Reading a nanobody interface on an SMI1/KNR4 family protein

A tryptophan, the largest of the aromatic residues, sits on a strand in the binding site of our target, an SMI1/KNR4 family (SUKH-1) protein from Eubacteriales. The site also includes several acidic side chains, a leucine, tyrosines and a glycine-rich loop.

The target sequence is: MWAKFDFNDPYEGEIIESINNIPIPVEYIDFMKKHNGGEGDTGKSWLLLYPFEELVEINEDYQEYLKDGFIIGSNGGGELFGINGDGKYFIVPDIVEEEYLTVIGNSIENLPEDINRYWSNQ

The starting nanobody is: QVQLVESGGGLVQAGGSLRLSCAASGRTIRHLTVGWFRQAPGKERDIVAAIFGDKGYTYYADSVKGRFTISRDNAKNTVYLQMNSLKPEDTAVYYCNAGFNFLIFGGGSQSWGQGTQVTVSS

The predicted pose of the binder on its target:
């Protein structure tokens, strides 16, 4: 639930359509045009969603370790969130190994609830 | 991995002030939750304060609210704890910790510093 999230202003810069040759879902781009990331409490986790213009630089650190996806945010507590080549949302430890990647959802609108479900099942 | 070095501890009389520093290296702390914990002899290690999120949200234990201030300098990759109006019960080893999620039990990777002794005499 995004209701209490501290959103940044809409993104108004250049639109890129891929990161590390992984397509950015149109629904994610549309979301960022309304809210250029931000941060908040999902209920079970902090969520920092990175501004769109920072994604390329942030993902330079992960391109060696993450072949089928890119990072979009973190919880500040040792986990990263990302989008894979199938347009699915995932969580992974911040010492990134793809074998520890867990798909948690398929839409940005549900991401806070998907994060909470992940932690409830741990 | 992040490496943490605490400094700034020492002996101080009740009512005095100290400023602790937690210098990080190996990776940026910009996106990490960083906190100060303390352990008095014979007691468990307890959270004192934390700073998290890009906007620098803070948490304080009730016992230190209004007396202690946590802050972050991203350019120096350093977190500070300003301790004012010190009391003998503040005597403890103070530890810096990064990459933890204080909203849930457990989480990803965590890093601790070596600790710095704070002794408050009456």
């Amino acid at each position: 639930m995004w209701a209490k999230f501290d959103f940044n202003d809409p993104y108004e810069g250049e639109i890129i359509e891929s990161i590390n040759n992984i397509p950015i879902p149109v629904e994610y781009i549309d979301f960022m045009k309304k809210h250029n990331g931000g941060e908040g409490d999902t209920g079970k986790s902090w969520l920092l969603l990175y501004p769109f213009e920072e994604l390329v630089e942030i993902n330079e650190d992960y391109q060696e370790y993450l072949k089928d996806g890119f990072i979009i945010g973190s919880n500040g507590g040792g986990e990263l969130f990302g989008i894979n080549g199938d347009g699915k949302y995932f969580i992974v430890p911040d010492i990134v190994e793809e074998e520890y990647l867990t798909v948690i959802g398929n839409s940005i609108e549900n991401l806070p609830e998907d994060i909470n479900r992940y932690w409830s099942n741990q | 991995q992040v490496q943490l070095v605490e400094s700034g501890g020492g002996l101080v009389q009740a009512g005095g002030s100290l400023r602790l520093s937690c210098a990080a290296s190996g990776r940026t702390i910009r996106h990490l939750t960083v906190g100060w914990f303390r352990q008095a002899p014979g007691k468990e290690r307890d959270i004192v304060a934390a700073i998290f999120g890009d906007k620098g949200y803070t948490y304080y234990a009730d016992s230190v609210k209004g007396r202690f201030t946590i802050s972050r300098d991203n350019a120096k990759n350093t977190v500070y704890l300003q301790m004012n109006s010190l009391k003998p019960e503040d005597t403890a080893v103070y530890y810096c910790n990064a990459g933890f999620n204080f909203l849930i039990f457990g989480g990803g990777s965590q890093s601790w510093g070596q600790g710095t002794q704070v002794t408050v005499s009456s």

All structures and binding effects described here are predicted by computation, not measured in a laboratory. Residues are numbered sequentially along each chain, without an antibody numbering scheme. Each variant is compared with its parent, meaning the best design up to that point.

In the starting model, CDR1 of the binder places R27 in a salt bridge with target D94, H31 against target L48 and Y50, and T33 alongside target G76. In CDR2, F52, D54, K55 and Y57 meet target D6, E39, L48 and the tryptophan, W46. CDR3 reaches target S45, G77, E79, D94 and W119.

We begin with D54S in CDR2. Computationally, this variant binds less favorably than the parent. The aspartate lies against target L48 and hydrogen-bonds through its backbone to target E39. Serine has the same backbone atoms, yet the variant cannot be placed reliably on the target. The aspartate side chain may therefore help shape the loop that presents this backbone.

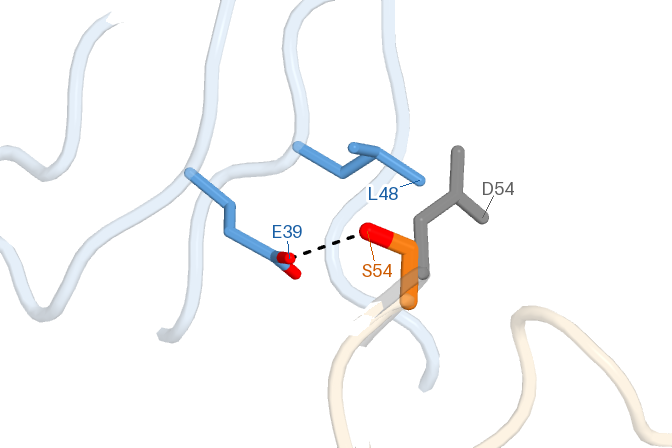
D54S near target E39 and L48, with the old side chain in gray, the new one in orange and target residues in blue. Each close-up shows one of several predicted models, with close polar atoms joined by dashes; only those that persist from model to model count as bonds in the text.

Introduced into the binder, the CDR2 mutation F52D is predicted to impair binding. The parent's phenylalanine rests against target W46, whereas the variant has no dependable docked position. Aspartate offers little surface to an indole ring and brings negative charge toward an already acidic region, and either could account for the loss.

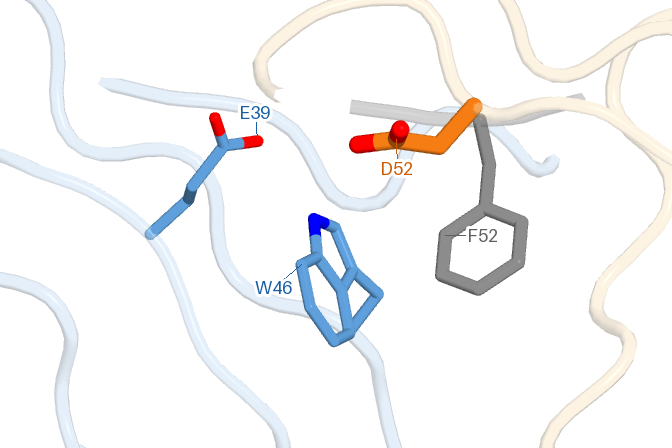
F52D, with the variant laid onto the parent's pose, beside target E39 and W46.

When T33A in CDR1 and G99H in CDR3 are introduced together, the modelled complex is weaker. In the parent, T33 shares a main-chain hydrogen bond with target G76, and G99 just grazes target G76, G77 and G78. The variant's placement is too uncertain to read contacts from. Histidine may crowd the glycine loop, but this pair alone cannot tell us which mutation is responsible.

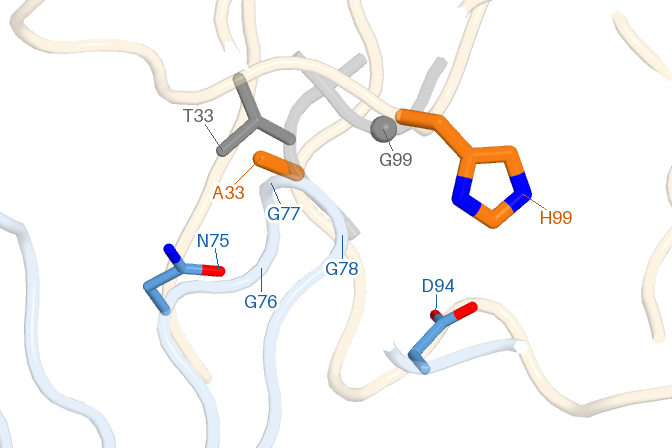
T33A and G99H with target N75, G76, G77, G78 and D94.

Carrying H31R and L32Y, both in CDR1, the complex appears more stable than the parent's in the prediction. Arginine keeps the histidine's contacts with target L48 and Y50 and adds a salt bridge to E54, on a target helix. Its long hydrocarbon stem and charged tip suit a place where nonpolar surface adjoins an acid. Next door, leucine only brushes target G76, while tyrosine reaches target D94 with a hydrogen bond. Both changes plausibly help, though we cannot divide the credit. This double variant becomes the parent.

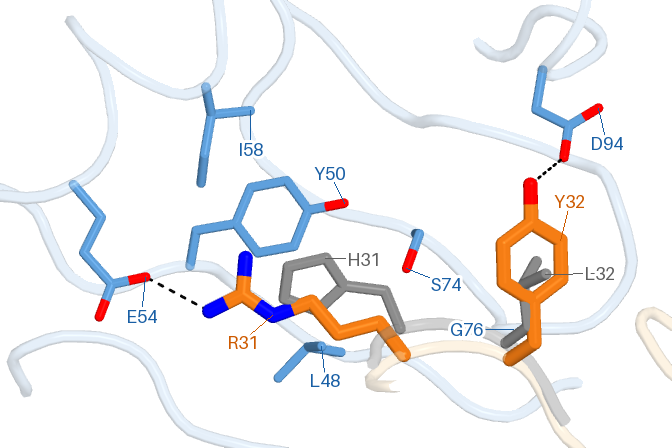
H31R and L32Y with target L48, Y50, E54, I58, S74, G76 and D94.

Given F52S in CDR2 and G99T in CDR3, predicted binding drops sharply. Serine removes the ring that meets target W46, and threonine puts a branched side chain where glycine skims the target's glycine loop. No trustworthy arrangement of the complex emerges. Lost aromatic contact and added crowding are both reasonable suspects, and their effects are not separated here.

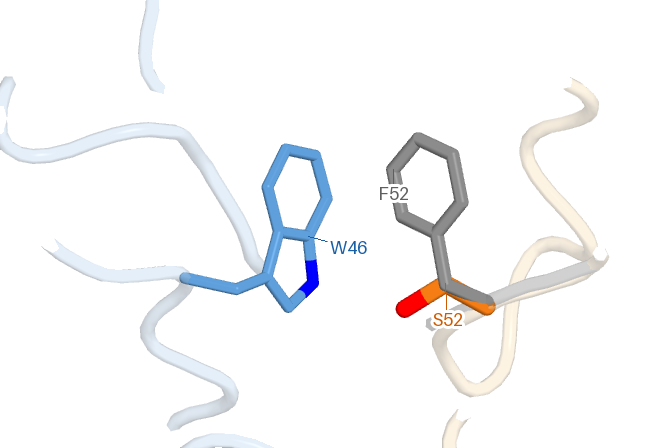
F52S, with the variant laid onto the parent's pose, beside target W46.

The binder carrying Y57V in CDR2 is computed to bind far less favorably than the parent. The tyrosine does double duty, lying against target E39 and W46 while hydrogen-bonding to target D6. With valine, the model finds no convincing fit. Valine is hydrophobic but short, and its side chain cannot form a hydrogen bond, so it probably fills neither role.

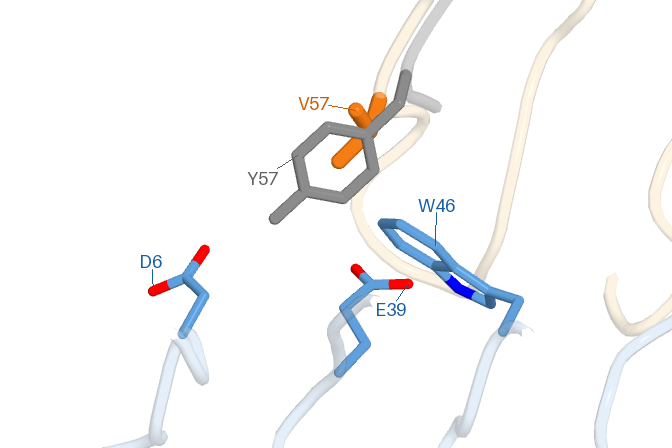
Y57V with target D6, E39 and W46.

Placed in this binder, D54A is expected to impair binding severely. The aspartate's contact with target L48 and its backbone bond to target E39 give way to a complex of uncertain geometry. Alanine and serine are both smaller than aspartate and uncharged, which suggests that its size or its carboxylate matters to CDR2. They are tested in different parents, so we should not rank one against the other.

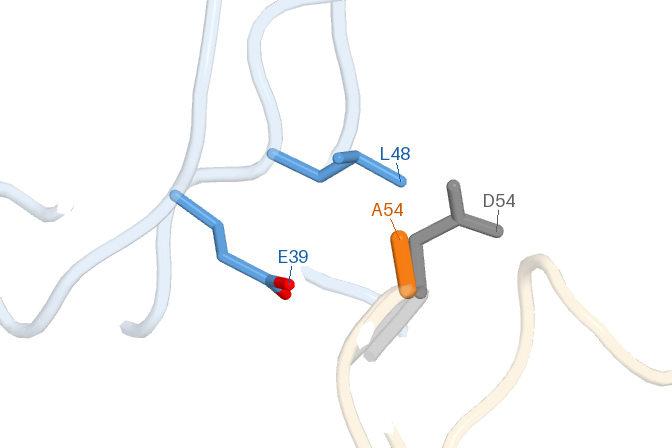
D54A with target E39 and L48.

With G53H in CDR2 and I104Y in CDR3, the predicted complex is much weaker. The parent's G53 makes glancing contact with target E39 and W46, and I104 leans on target K44 and W119. Both mutations add bulk, and the variant has no well-defined binding mode. A ring at position 53 might disrupt the close fit of CDR2, but the tyrosine could also be at fault.

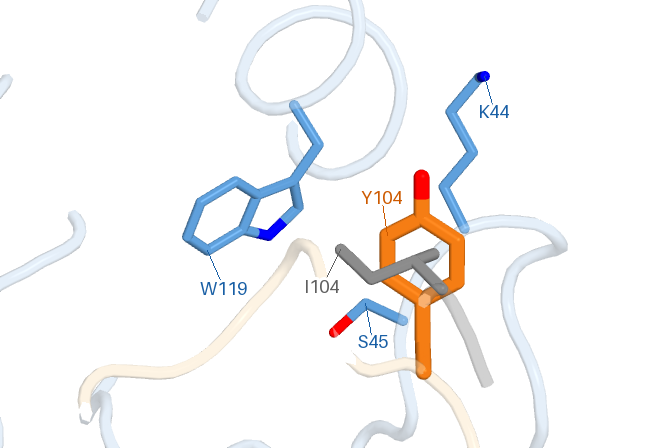
I104Y with target K44, S45 and W119.

Carrying Y57S, the modelled complex appears far less stable than the parent's. Serine retains a hydroxyl but holds it close to the backbone, probably too far from target D6, and it has no ring to cover target E39 and W46. The variant cannot be docked with any assurance. A hydroxyl alone seems a poor substitute for tyrosine.

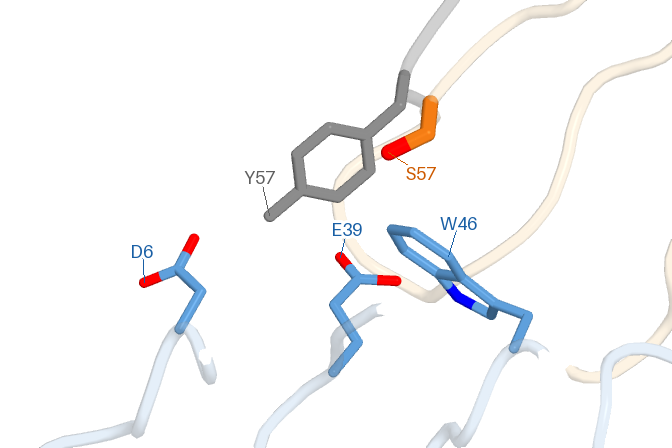
Y57S with target D6, E39 and W46.

With T33A on its own, predicted binding falls. Alanine preserves the main-chain hydrogen bond to target G76, and the changes appear elsewhere. Binder R31 loses contact with target L48, while binder G108 and S109 recover hydrogen bonds seen in the starting model, to target E79 and D94 respectively. These mixed changes do not clearly explain the result, but they show that keeping a residue's own bond, and even adding others, need not make a better design.

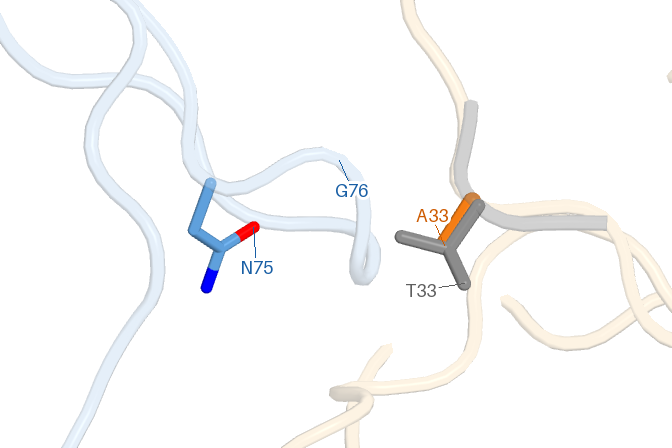
T33A with target N75 and G76.

Computationally, the binder with I104D in CDR3 binds more favorably than the parent. Isoleucine lies against target K44 and W119, whereas aspartate has no lasting contact with the target. Binder L103 also leaves target S45. In exchange, binder F102 settles against target W46, and binder K55 gains a hydrogen bond to the backbone of target D6. One reading is that aspartate, which is comfortable in water, lets CDR3 rearrange and bring another aromatic ring to the tryptophan. I104D joins H31R and L32Y in the parent.

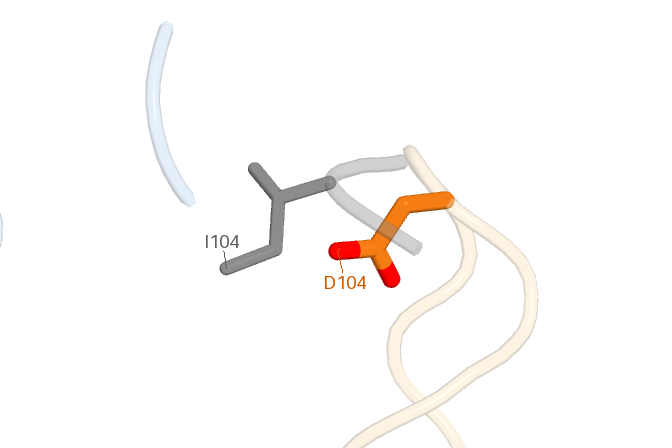
I104D, with the old binder laid onto the new pose and no target residue close enough to be drawn.

Introduced into this parent, G99A is predicted to impair binding greatly. Glycine makes only light contact with target G76, G77 and G78, yet adding a methyl group leaves the variant without a credible position on the target. There may be no room for a side chain, or CDR3 may need a backbone shape that favors glycine. Either idea fits the earlier variants containing histidine and threonine here, and this time the position is tested alone.

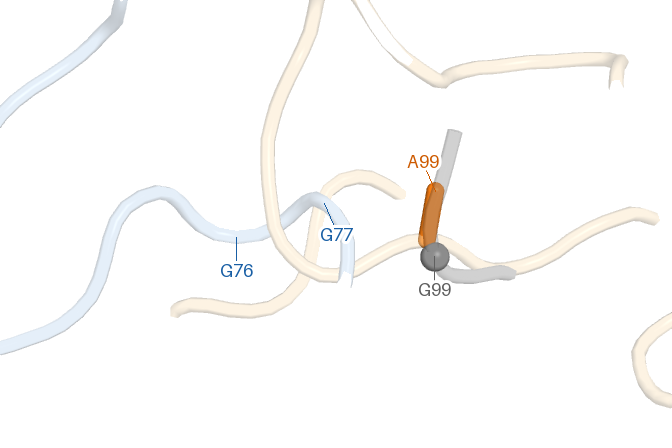
G99A, with the variant laid onto the parent's pose, beside target G76 and G77.

When S109P is introduced in CDR3, the computed complex is weaker. In the current parent, S109 forms a main-chain hydrogen bond with target G77, while proline makes no persistent contact. The salt bridges from binder R27 to target D94 and from binder R31 to target E54 also disappear, as does the bond from binder K55 to the backbone of target D6. Proline lacks an amide hydrogen and restricts the chain, so a local disturbance may be shifting the wider interface.

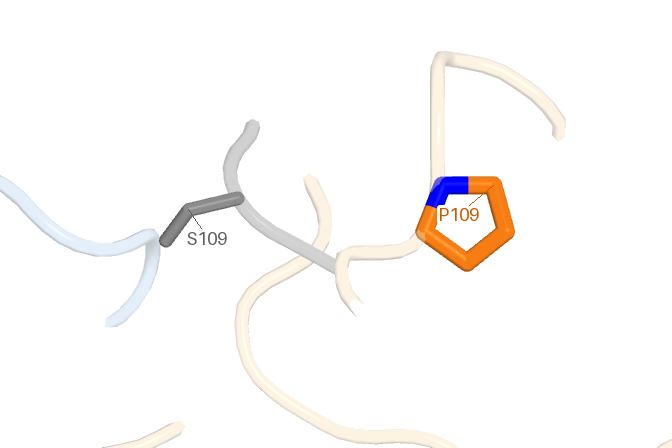
S109P, with the old binder laid onto the new pose and no target residue near enough to be drawn.

Carrying Y57S, now in the parent that includes I104D, the complex again appears far less stable in the prediction. Tyrosine still engages target D6, E39 and W46 in this parent, and the serine variant again has no reliable placement. The added contact between binder F102 and the tryptophan apparently cannot make up for losing Y57.

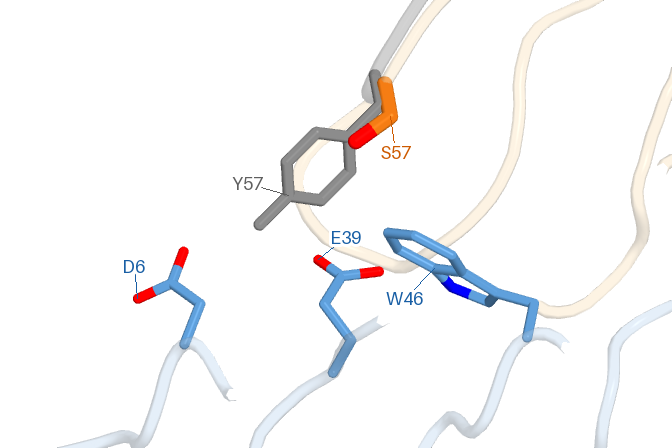
Y57S shown beside target D6, E39 and W46.

Given Y57W, the binder's predicted binding drops. Tryptophan yields a defined complex and lies against target D6 and W46, but it lacks the tyrosine's hydrogen bond to D6 and its contact with target E39. Binder R31 gains contact with target I58, while binder R27 loses its salt bridge to target D94 and binder K55 its bond to the D6 backbone. The penalty is milder than with valine or serine, suggesting that an aromatic ring does part of the job and that tyrosine's shape and hydroxyl do the rest.

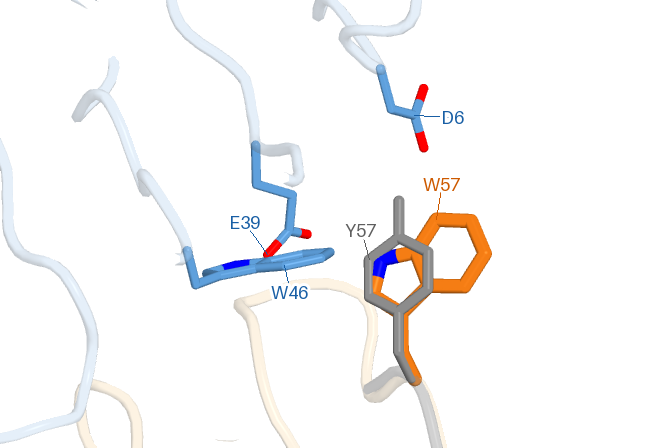
Y57W with target D6, E39 and W46.

The binder carrying F100L in CDR3 is computed to bind more favorably than the parent. Phenylalanine and leucine both make only slight contact with target G76 and G77, so the contacts do not explain the gain. The smaller side chain may simply be easier to accommodate within the loop. The mutation is kept.

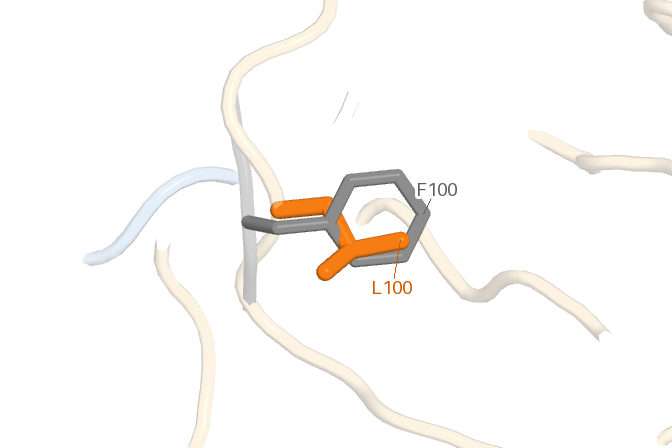
F100L, with no target residue close enough to be drawn.

The best design overall combines H31R, L32Y, F100L and I104D. It is predicted to bind far better than the starting nanobody, and its interface is modelled with confidence.

Its sequence is: QVQLVESGGGLVQAGGSLRLSCAASGRTIRRYTVGWFRQAPGKERDIVAAIFGDKGYTYYADSVKGRFTISRDNAKNTVYLQMNSLKPEDTAVYYCNAGLNFLDFGGGSQSWGQGTQVTVSS

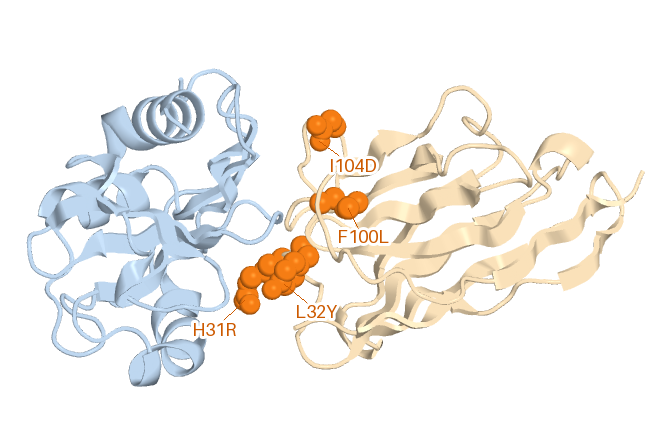
The whole final complex, with the target in pale blue, the binder in pale orange and the side chains that differ from the start as orange spheres.

What does this target want from a binder? The predictions favor aromatic side chains around target W46, supplied by binder F52, Y57 and F102. Tyrosine is preferred over every alternative tried at position 57, probably because it also hydrogen-bonds to target D6. Beside this cluster, binder D54 and K55 address target E39 through their backbones, and K55 pairs its charge with D6.

In CDR1, the predictions favor arginine and tyrosine together at positions 31 and 32. In the final model, R31 lies against target Y50 and I58 without its earlier salt bridge to E54, so that bridge may be dispensable. Binder Y32 and R27 both hydrogen-bond to target D94. Along the target's glycine loop, the preferred binder residues are threonine at 33, glycine at 99 and leucine at 100. At binder position 104, an aspartate free of the target is favored over an isoleucine that touches it.

The changes to avoid, on these predictions, are removing the rings at binder positions 52 and 57, trimming D54 or T33, adding a side chain at 99 and placing proline at 109.